The target here is a STAS/SEC14 domain-containing protein from Robertkochia, and the sequence below may be just one domain of it. The binder is a 94-residue minibinder, and each chain is numbered from 1 along the sequence shown. Each candidate was one edit, or a pair of edits, made to the best design so far, which I'll call the current lead. Every structure and every verdict here was computed; nobody measured an affinity, so whether any of these designs really binds is unknown.

Target: MEAFPPFPEKLIDTEKIDTGTFYIYPGFVIGIISEGANLKLEQLSSLVLLYEKYFSTKDFVYISYRVNSYSIDPTVYPYLLEIKTLKGIAVVTEKESFRQNFQIEKVFYSGNIRIFPTILEAISWANSMVD
Starting binder: MNFEEMEEYLEEIKEEIENIENNIESFREINKKIYRFALYLVRRLEELKESGKKKDKKEAKKVEKNIKVAYELAMKLYSKFKEYLEEEEEEEEQ

The site on the target is mostly helical. One part runs through target Leu41 and Glu42, with Lys40 in the loop just before; a second covers Pro74, Thr75, Pro78, Tyr79 and Glu82, with Ile72 and Asp73 in the loop leading in; a third is Gln103, Ile104, Val107 and Phe108. So it offers greasy patches, an acidic residue at either end of one helix stretch, and some exposed backbone. The starting binder met it with its second and third helices. On helix 2, binder Ile24, Arg28, Asn31, Ile34 and Tyr35 faced the target; on helix 3, binder Tyr71, Ala74, Tyr78, Phe81, Lys82 and Leu85 did.

Versus the current lead, phenylalanine 27 to asparagine together with asparagine 31 to aspartate was predicted to bind worse. In the lead, binder Phe27 only grazed target Phe108, while binder Asn31 hydrogen-bonded to the backbone of target Pro74 and rested against Pro74 and Phe108. The model gave no trustworthy pose for the double edit, so its new contacts can't be read. Swapping a greasy ring for a polar side chain and adding a negative charge may both have hurt, but the pair can't be split. The lead stayed as it was.

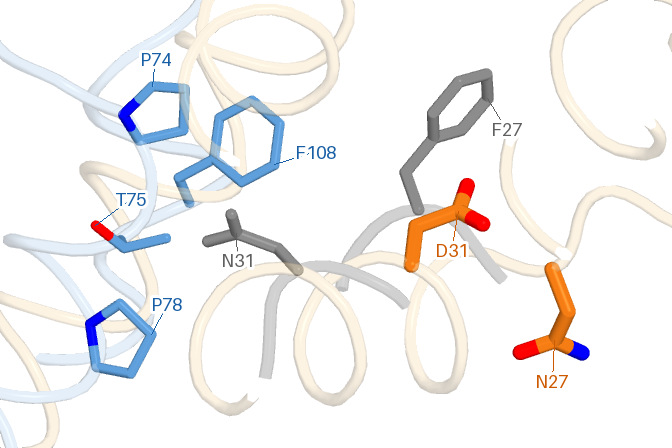
Close-up of asparagine 31 to aspartate and phenylalanine 27 to asparagine, laid onto the earlier design's pose, with target Pro74, Thr75, Pro78 and Phe108; old side chains are gray, new ones orange and the target's residues blue. Only one of the repeated predictions is pictured each time, with dashes for its possible hydrogen bonds; the text follows the consensus of the predictions, so the two can differ.

The leucine 39 to arginine plus tyrosine 78 to leucine variant — keeper; it was predicted to bind the target far better. On helix 2, binder Leu39 had only brushed target Leu41; Arg39 lay against target Tyr79 and formed a salt bridge with Glu82. On helix 3, binder Tyr78 had touched target Pro74 and Ile104, and Leu78 kept only Pro74. The new charge pairing is a plausible reason for the gain, though the two edits were never tested apart. Both carried forward.

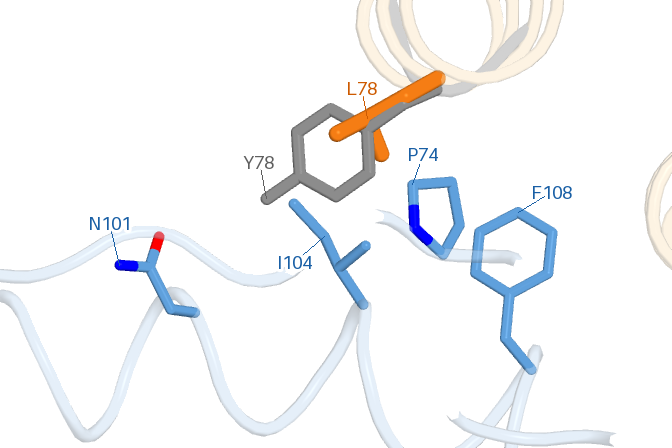
Close-up of tyrosine 78 to leucine, with target Pro74, Asn101, Ile104 and Phe108.

Note: asparagine 31 to leucine was expected to weaken the complex with the target, and by a large margin. Binder Asn31 in the lead held its hydrogen bond to the backbone of target Pro74 and sat against Pro74, Thr75 and Phe108. No reliable pose came back for Leu31. Leucine is greasy enough for those neighbors but can't make a side-chain hydrogen bond, which is the likely problem. Asn31 stayed.

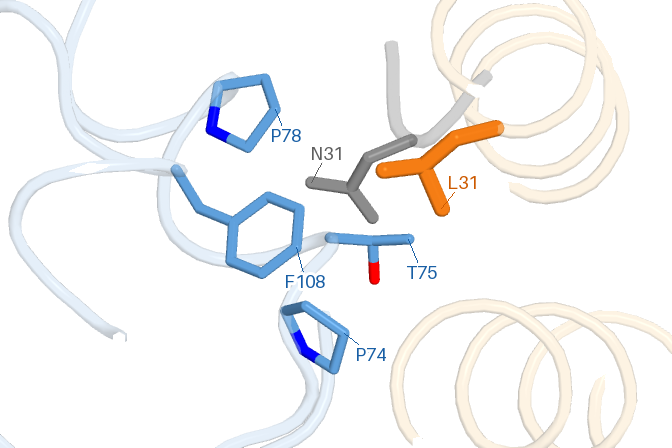
Close-up of asparagine 31 to leucine, laid onto the earlier design's pose, with target Pro74, Thr75, Pro78 and Phe108.

For the tyrosine 35 to lysine variant, the predicted strength of binding shrank a great deal. Binder Tyr35, on helix 2, touched target Leu41, Thr75, Pro78, Tyr79 and Glu82, and hydrogen-bonded to Glu82. A lysine might look attractive beside an acidic residue, but the model couldn't settle on a pose for it. My inference is that charge alone doesn't replace an aromatic ring among this many neighbors. The edit was dropped.

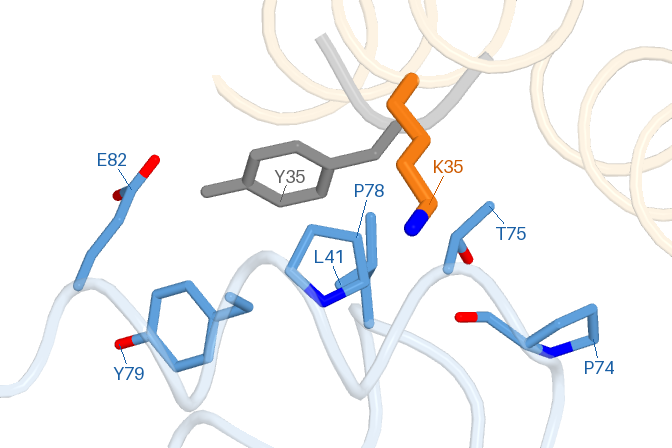
Close-up of tyrosine 35 to lysine, laid onto the earlier design's pose, with target Leu41, Pro74, Thr75, Pro78, Tyr79 and Glu82.

Introduce arginine 28 to glutamate and what you got was a large predicted decline in binding. Binder Arg28, also on helix 2, hydrogen-bonded to the backbone of target Val107. With Glu28 there was no dependable pose to inspect. The edit reverses the side chain's charge and takes away the group that made that bond, which probably accounts for the loss. Arg28 was retained.

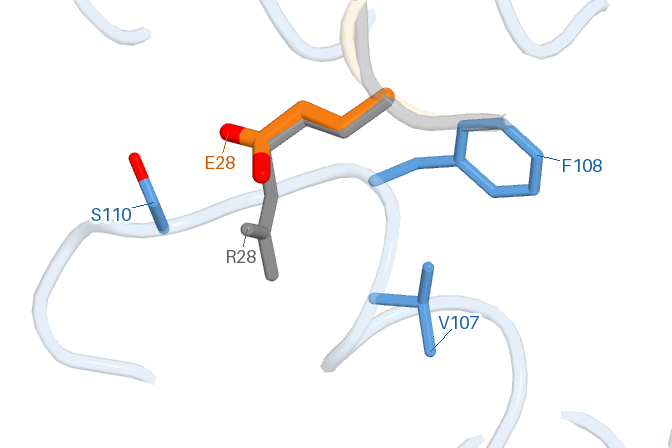
Close-up of arginine 28 to glutamate, with target Val107, Phe108 and Ser110.

It was arginine 28 to lysine, paired with leucine 85 to phenylalanine, that was evaluated next, and the resulting binder was predicted to be a far looser binder of the target than the current lead. Arg28 had its bond to the Val107 backbone, and binder Leu85 on helix 3 had only slight contact with target Ile104. Neither new side chain could be placed with confidence. Lysine keeps the positive charge but has a different shape, and phenylalanine is bulkier than leucine; either could be at fault. Neither edit was kept.

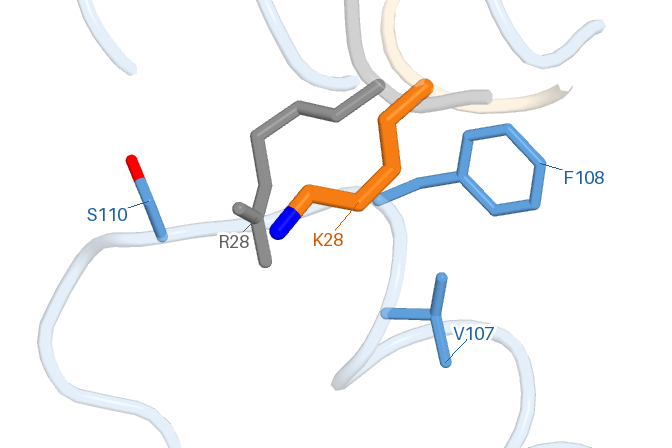
Close-up of arginine 28 to lysine, with target Val107, Phe108 and Ser110.

Versus the current lead, valine 42 to isoleucine was predicted to bind better. Binder Val42, near the end of helix 2, had no lasting contact with the target, whereas Ile42 reached target Leu41. Elsewhere, binder Tyr71 let go of that same leucine. The likely benefit is a slightly larger greasy side chain meeting another greasy one. Ile42 joined Arg39 and Leu78 in the lead.

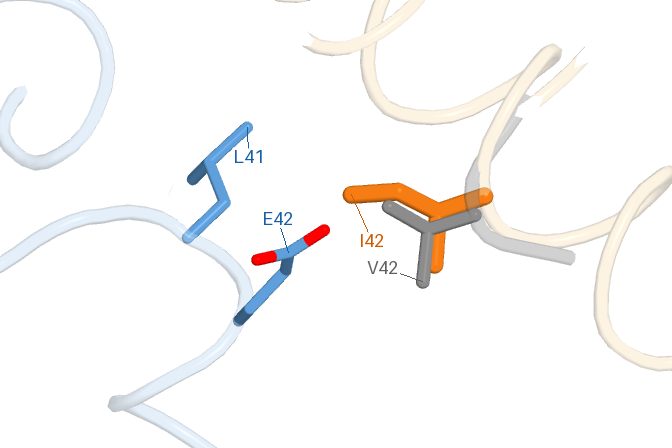
Close-up of valine 42 to isoleucine, with target Leu41 and Glu42.

The alanine 74 to isoleucine variant — drop; it was predicted to bind the target far worse. Binder Ala74 sits on helix 3 and rested against target Pro74 (same number, different chain). The model offered no credible pose with Ile74. Isoleucine is no less greasy than alanine, so its extra bulk is the more likely trouble. Ala74 stayed.

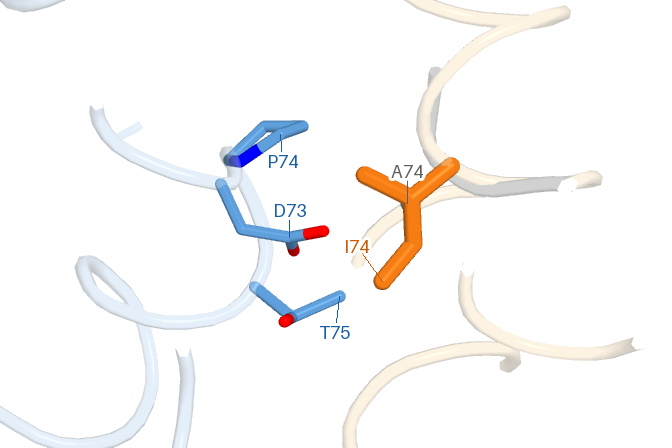
Close-up of alanine 74 to isoleucine, laid onto the earlier design's pose, with target Asp73, Pro74 and Thr75.

Note: methionine 75 to arginine was expected to leave the complex with the target about unchanged. Binder Met75, the next residue along helix 3, made only faint contact with target Asp73 and Pro74. Arg75 made no lasting contact at all, despite the acidic residue nearby. There was little to lose at this position, which fits the flat result. With no gain to bank, methionine stayed in the lead.

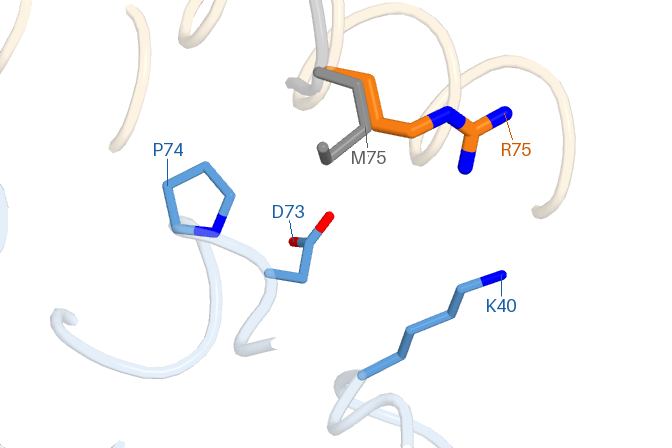
Close-up of methionine 75 to arginine, with target Lys40, Asp73 and Pro74.

For the tyrosine 35 to phenylalanine variant, the predicted strength of binding shrank by a large margin. This is the smallest change you can make to that tyrosine: the ring stays and the hydroxyl goes. Phe35 still touched target Pro78, Tyr79 and Glu82, but it lost Leu41, Thr75 and the hydrogen bond to Glu82. The missing hydroxyl probably explains much of the drop. Tyr35 remained in place.

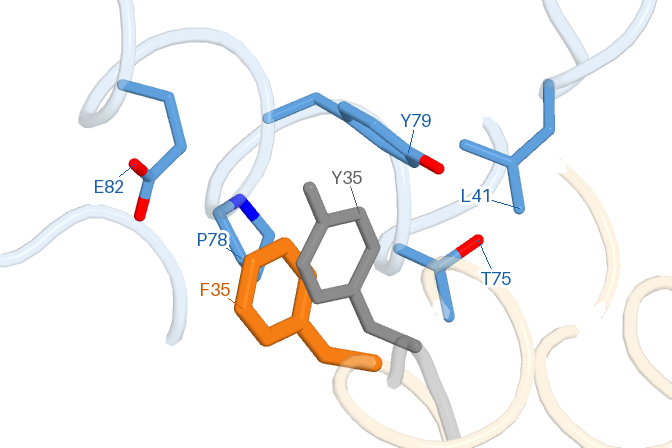
Close-up of tyrosine 35 to phenylalanine, with target Leu41, Thr75, Pro78, Tyr79 and Glu82.

Introduce tyrosine 71 to asparagine and what you got was essentially no shift in predicted binding. In the lead, binder Tyr71 on helix 3 lay against target Lys40 and Glu42. Asn71 gave up that packing and hydrogen-bonded to Glu42 instead. One polar contact seems to have made up for the lost aromatic surface. The lead kept its tyrosine.

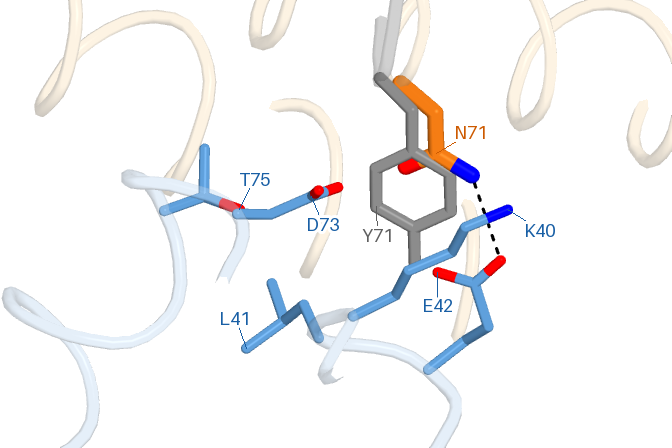
Close-up of tyrosine 71 to asparagine, with target Lys40, Leu41, Glu42, Asp73 and Thr75.

It was phenylalanine 3 to leucine with methionine 75 to arginine that was evaluated here, and the resulting binder was predicted to be about as tight a binder of the target as the current lead. Binder residue 3 is on helix 1 and had no lasting target contact before or after. Arg75 now sat near target Lys40, a like charge. Binder Ile42 also lost target Leu41, and binder Tyr71 lost Glu42. Those changes look unfavorable, so the contacts don't explain why the result held level. Neither edit was carried forward.

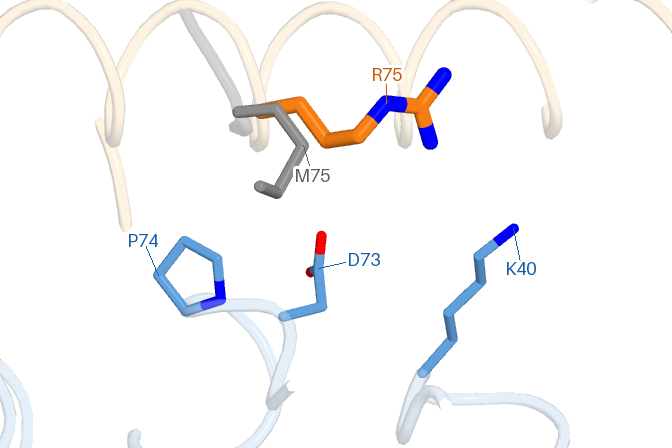
Close-up of methionine 75 to arginine, with target Lys40, Asp73 and Pro74.

Versus the current lead, alanine 74 to tryptophan was predicted to bind far worse. The starting point was the same small contact between binder Ala74 and target Pro74, and again no pose was solid enough to read. Tryptophan is much larger than alanine, so lack of room is the natural inference, as it was for isoleucine. The alanine stayed.

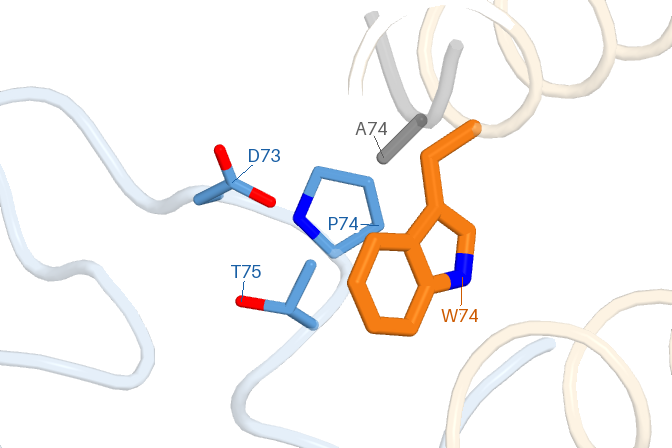
Close-up of alanine 74 to tryptophan, with target Asp73, Pro74 and Thr75.

The arginine 39 to lysine variant — no real gain, no real loss in predicted binding. Binder Arg39 touched target Leu41 and Tyr79 and paired with Glu82. Lys39 kept the salt bridge but not the other two contacts. Since the outcome barely moved, the positive charge probably matters more here than the rest of the side chain. The lead kept arginine.

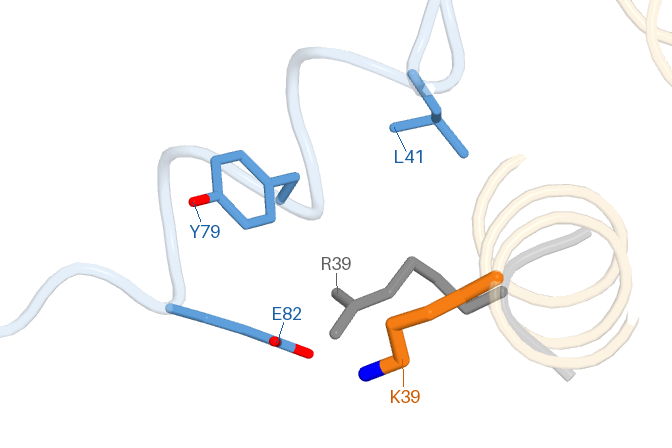
Close-up of arginine 39 to lysine, with target Leu41, Tyr79 and Glu82.

Note: tyrosine 35 to tryptophan was expected to weaken the complex with the target, again by a large margin. Tyr35 was still making its five contacts and its hydrogen bond to target Glu82. The model had no firm pose for Trp35. Tryptophan is aromatic too, but it is bulkier and lacks tyrosine's hydroxyl, and either difference could be to blame. Tyr35 stayed.

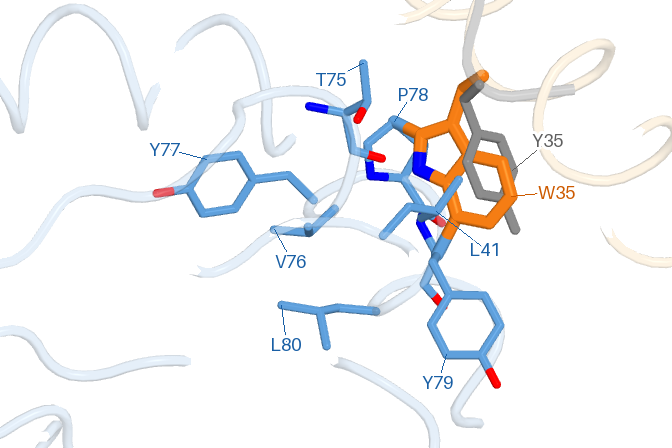
Close-up of tyrosine 35 to tryptophan, with target Leu41, Thr75, Val76, Tyr77, Pro78, Tyr79 and Leu80.

For the tyrosine 71 to phenylalanine variant, the predicted strength of binding shrank sharply. Oddly, Phe71 touched target Lys40, Leu41 and Glu42, one more residue than Tyr71 did in the lead. The contact list therefore doesn't account for the drop. What phenylalanine lacks is a polar group, which asparagine had at this position, and that may be what counts. Tyr71 stayed.

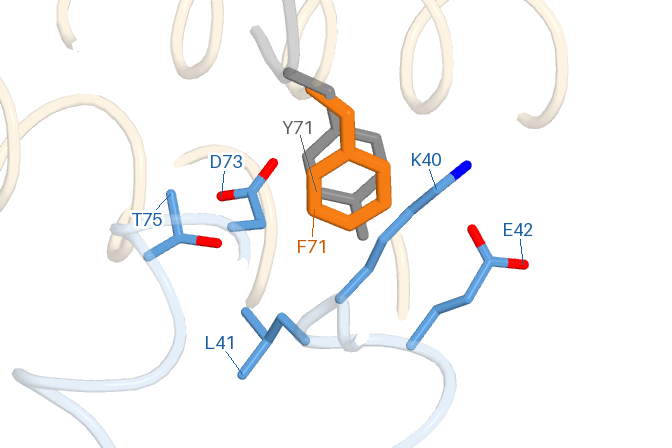
Close-up of tyrosine 71 to phenylalanine, with target Lys40, Leu41, Glu42, Asp73 and Thr75.

Introduce tyrosine 71 to histidine and what you got was a predicted improvement in binding. His71 still rested against target Lys40, but it exchanged Glu42 for Asp73, touching it and hydrogen-bonding to it. Binder Met75 also settled against Asp73. A polar ring beside an acidic residue is a sensible match, and probably part of the gain. His71 went into the lead.

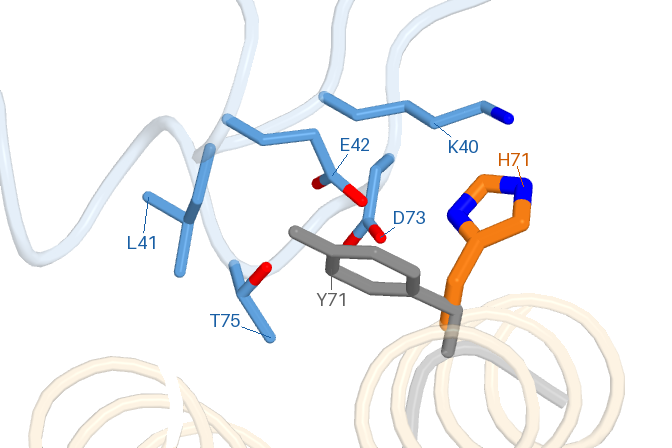
Close-up of tyrosine 71 to histidine, with target Lys40, Leu41, Glu42, Asp73 and Thr75.

That candidate was the best overall. It carries four changes from the start, Arg39, Ile42, His71 and Leu78, and was predicted to bind far better than the starting design, with a confidently modelled interface.

Final binder: MNFEEMEEYLEEIKEEIENIENNIESFREINKKIYRFARYLIRRLEELKESGKKKDKKEAKKVEKNIKVAHELAMKLLSKFKEYLEEEEEEEEQ

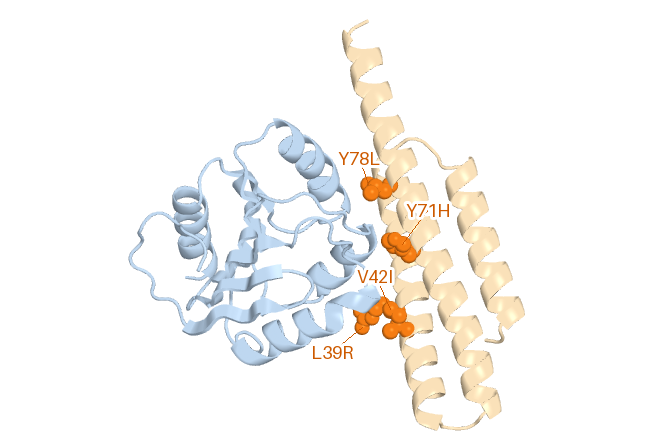
The whole final complex, with the target in pale blue, the binder in pale orange, and the side chains that differ from the start as orange spheres.

So what does this target want from a binder? The predictions favor a helix 2 that keeps Tyr35 exactly as it is: lysine, phenylalanine and tryptophan all cost a lot, so both the ring and the hydroxyl seem to matter against target Leu41, the Thr75 to Tyr79 stretch and Glu82. They favor Asn31 for the backbone at target Pro74; leucine failed alone, aspartate only alongside another edit. They favor Arg28 at the Val107 backbone; glutamate clearly failed, while the case against lysine is clouded by its partner edit. At position 39, a positive charge facing Glu82 looks right, and arginine and lysine came out level. At 42, isoleucine beat valine against target Leu41.

On helix 3, keep residue 74 small, since isoleucine and tryptophan both failed badly against target Pro74. Give residue 71 a polar group near target Lys40, Glu42 and Asp73: histidine did best, asparagine matched tyrosine, and phenylalanine fell well behind. Position 75 tolerated arginine without rewarding it. Leu78 arrived together with Arg39, so its own share is unknown. Above all, the predictions warn against removing the polar groups at 31, 35 and 71 in exchange for grease, and against adding bulk at 74.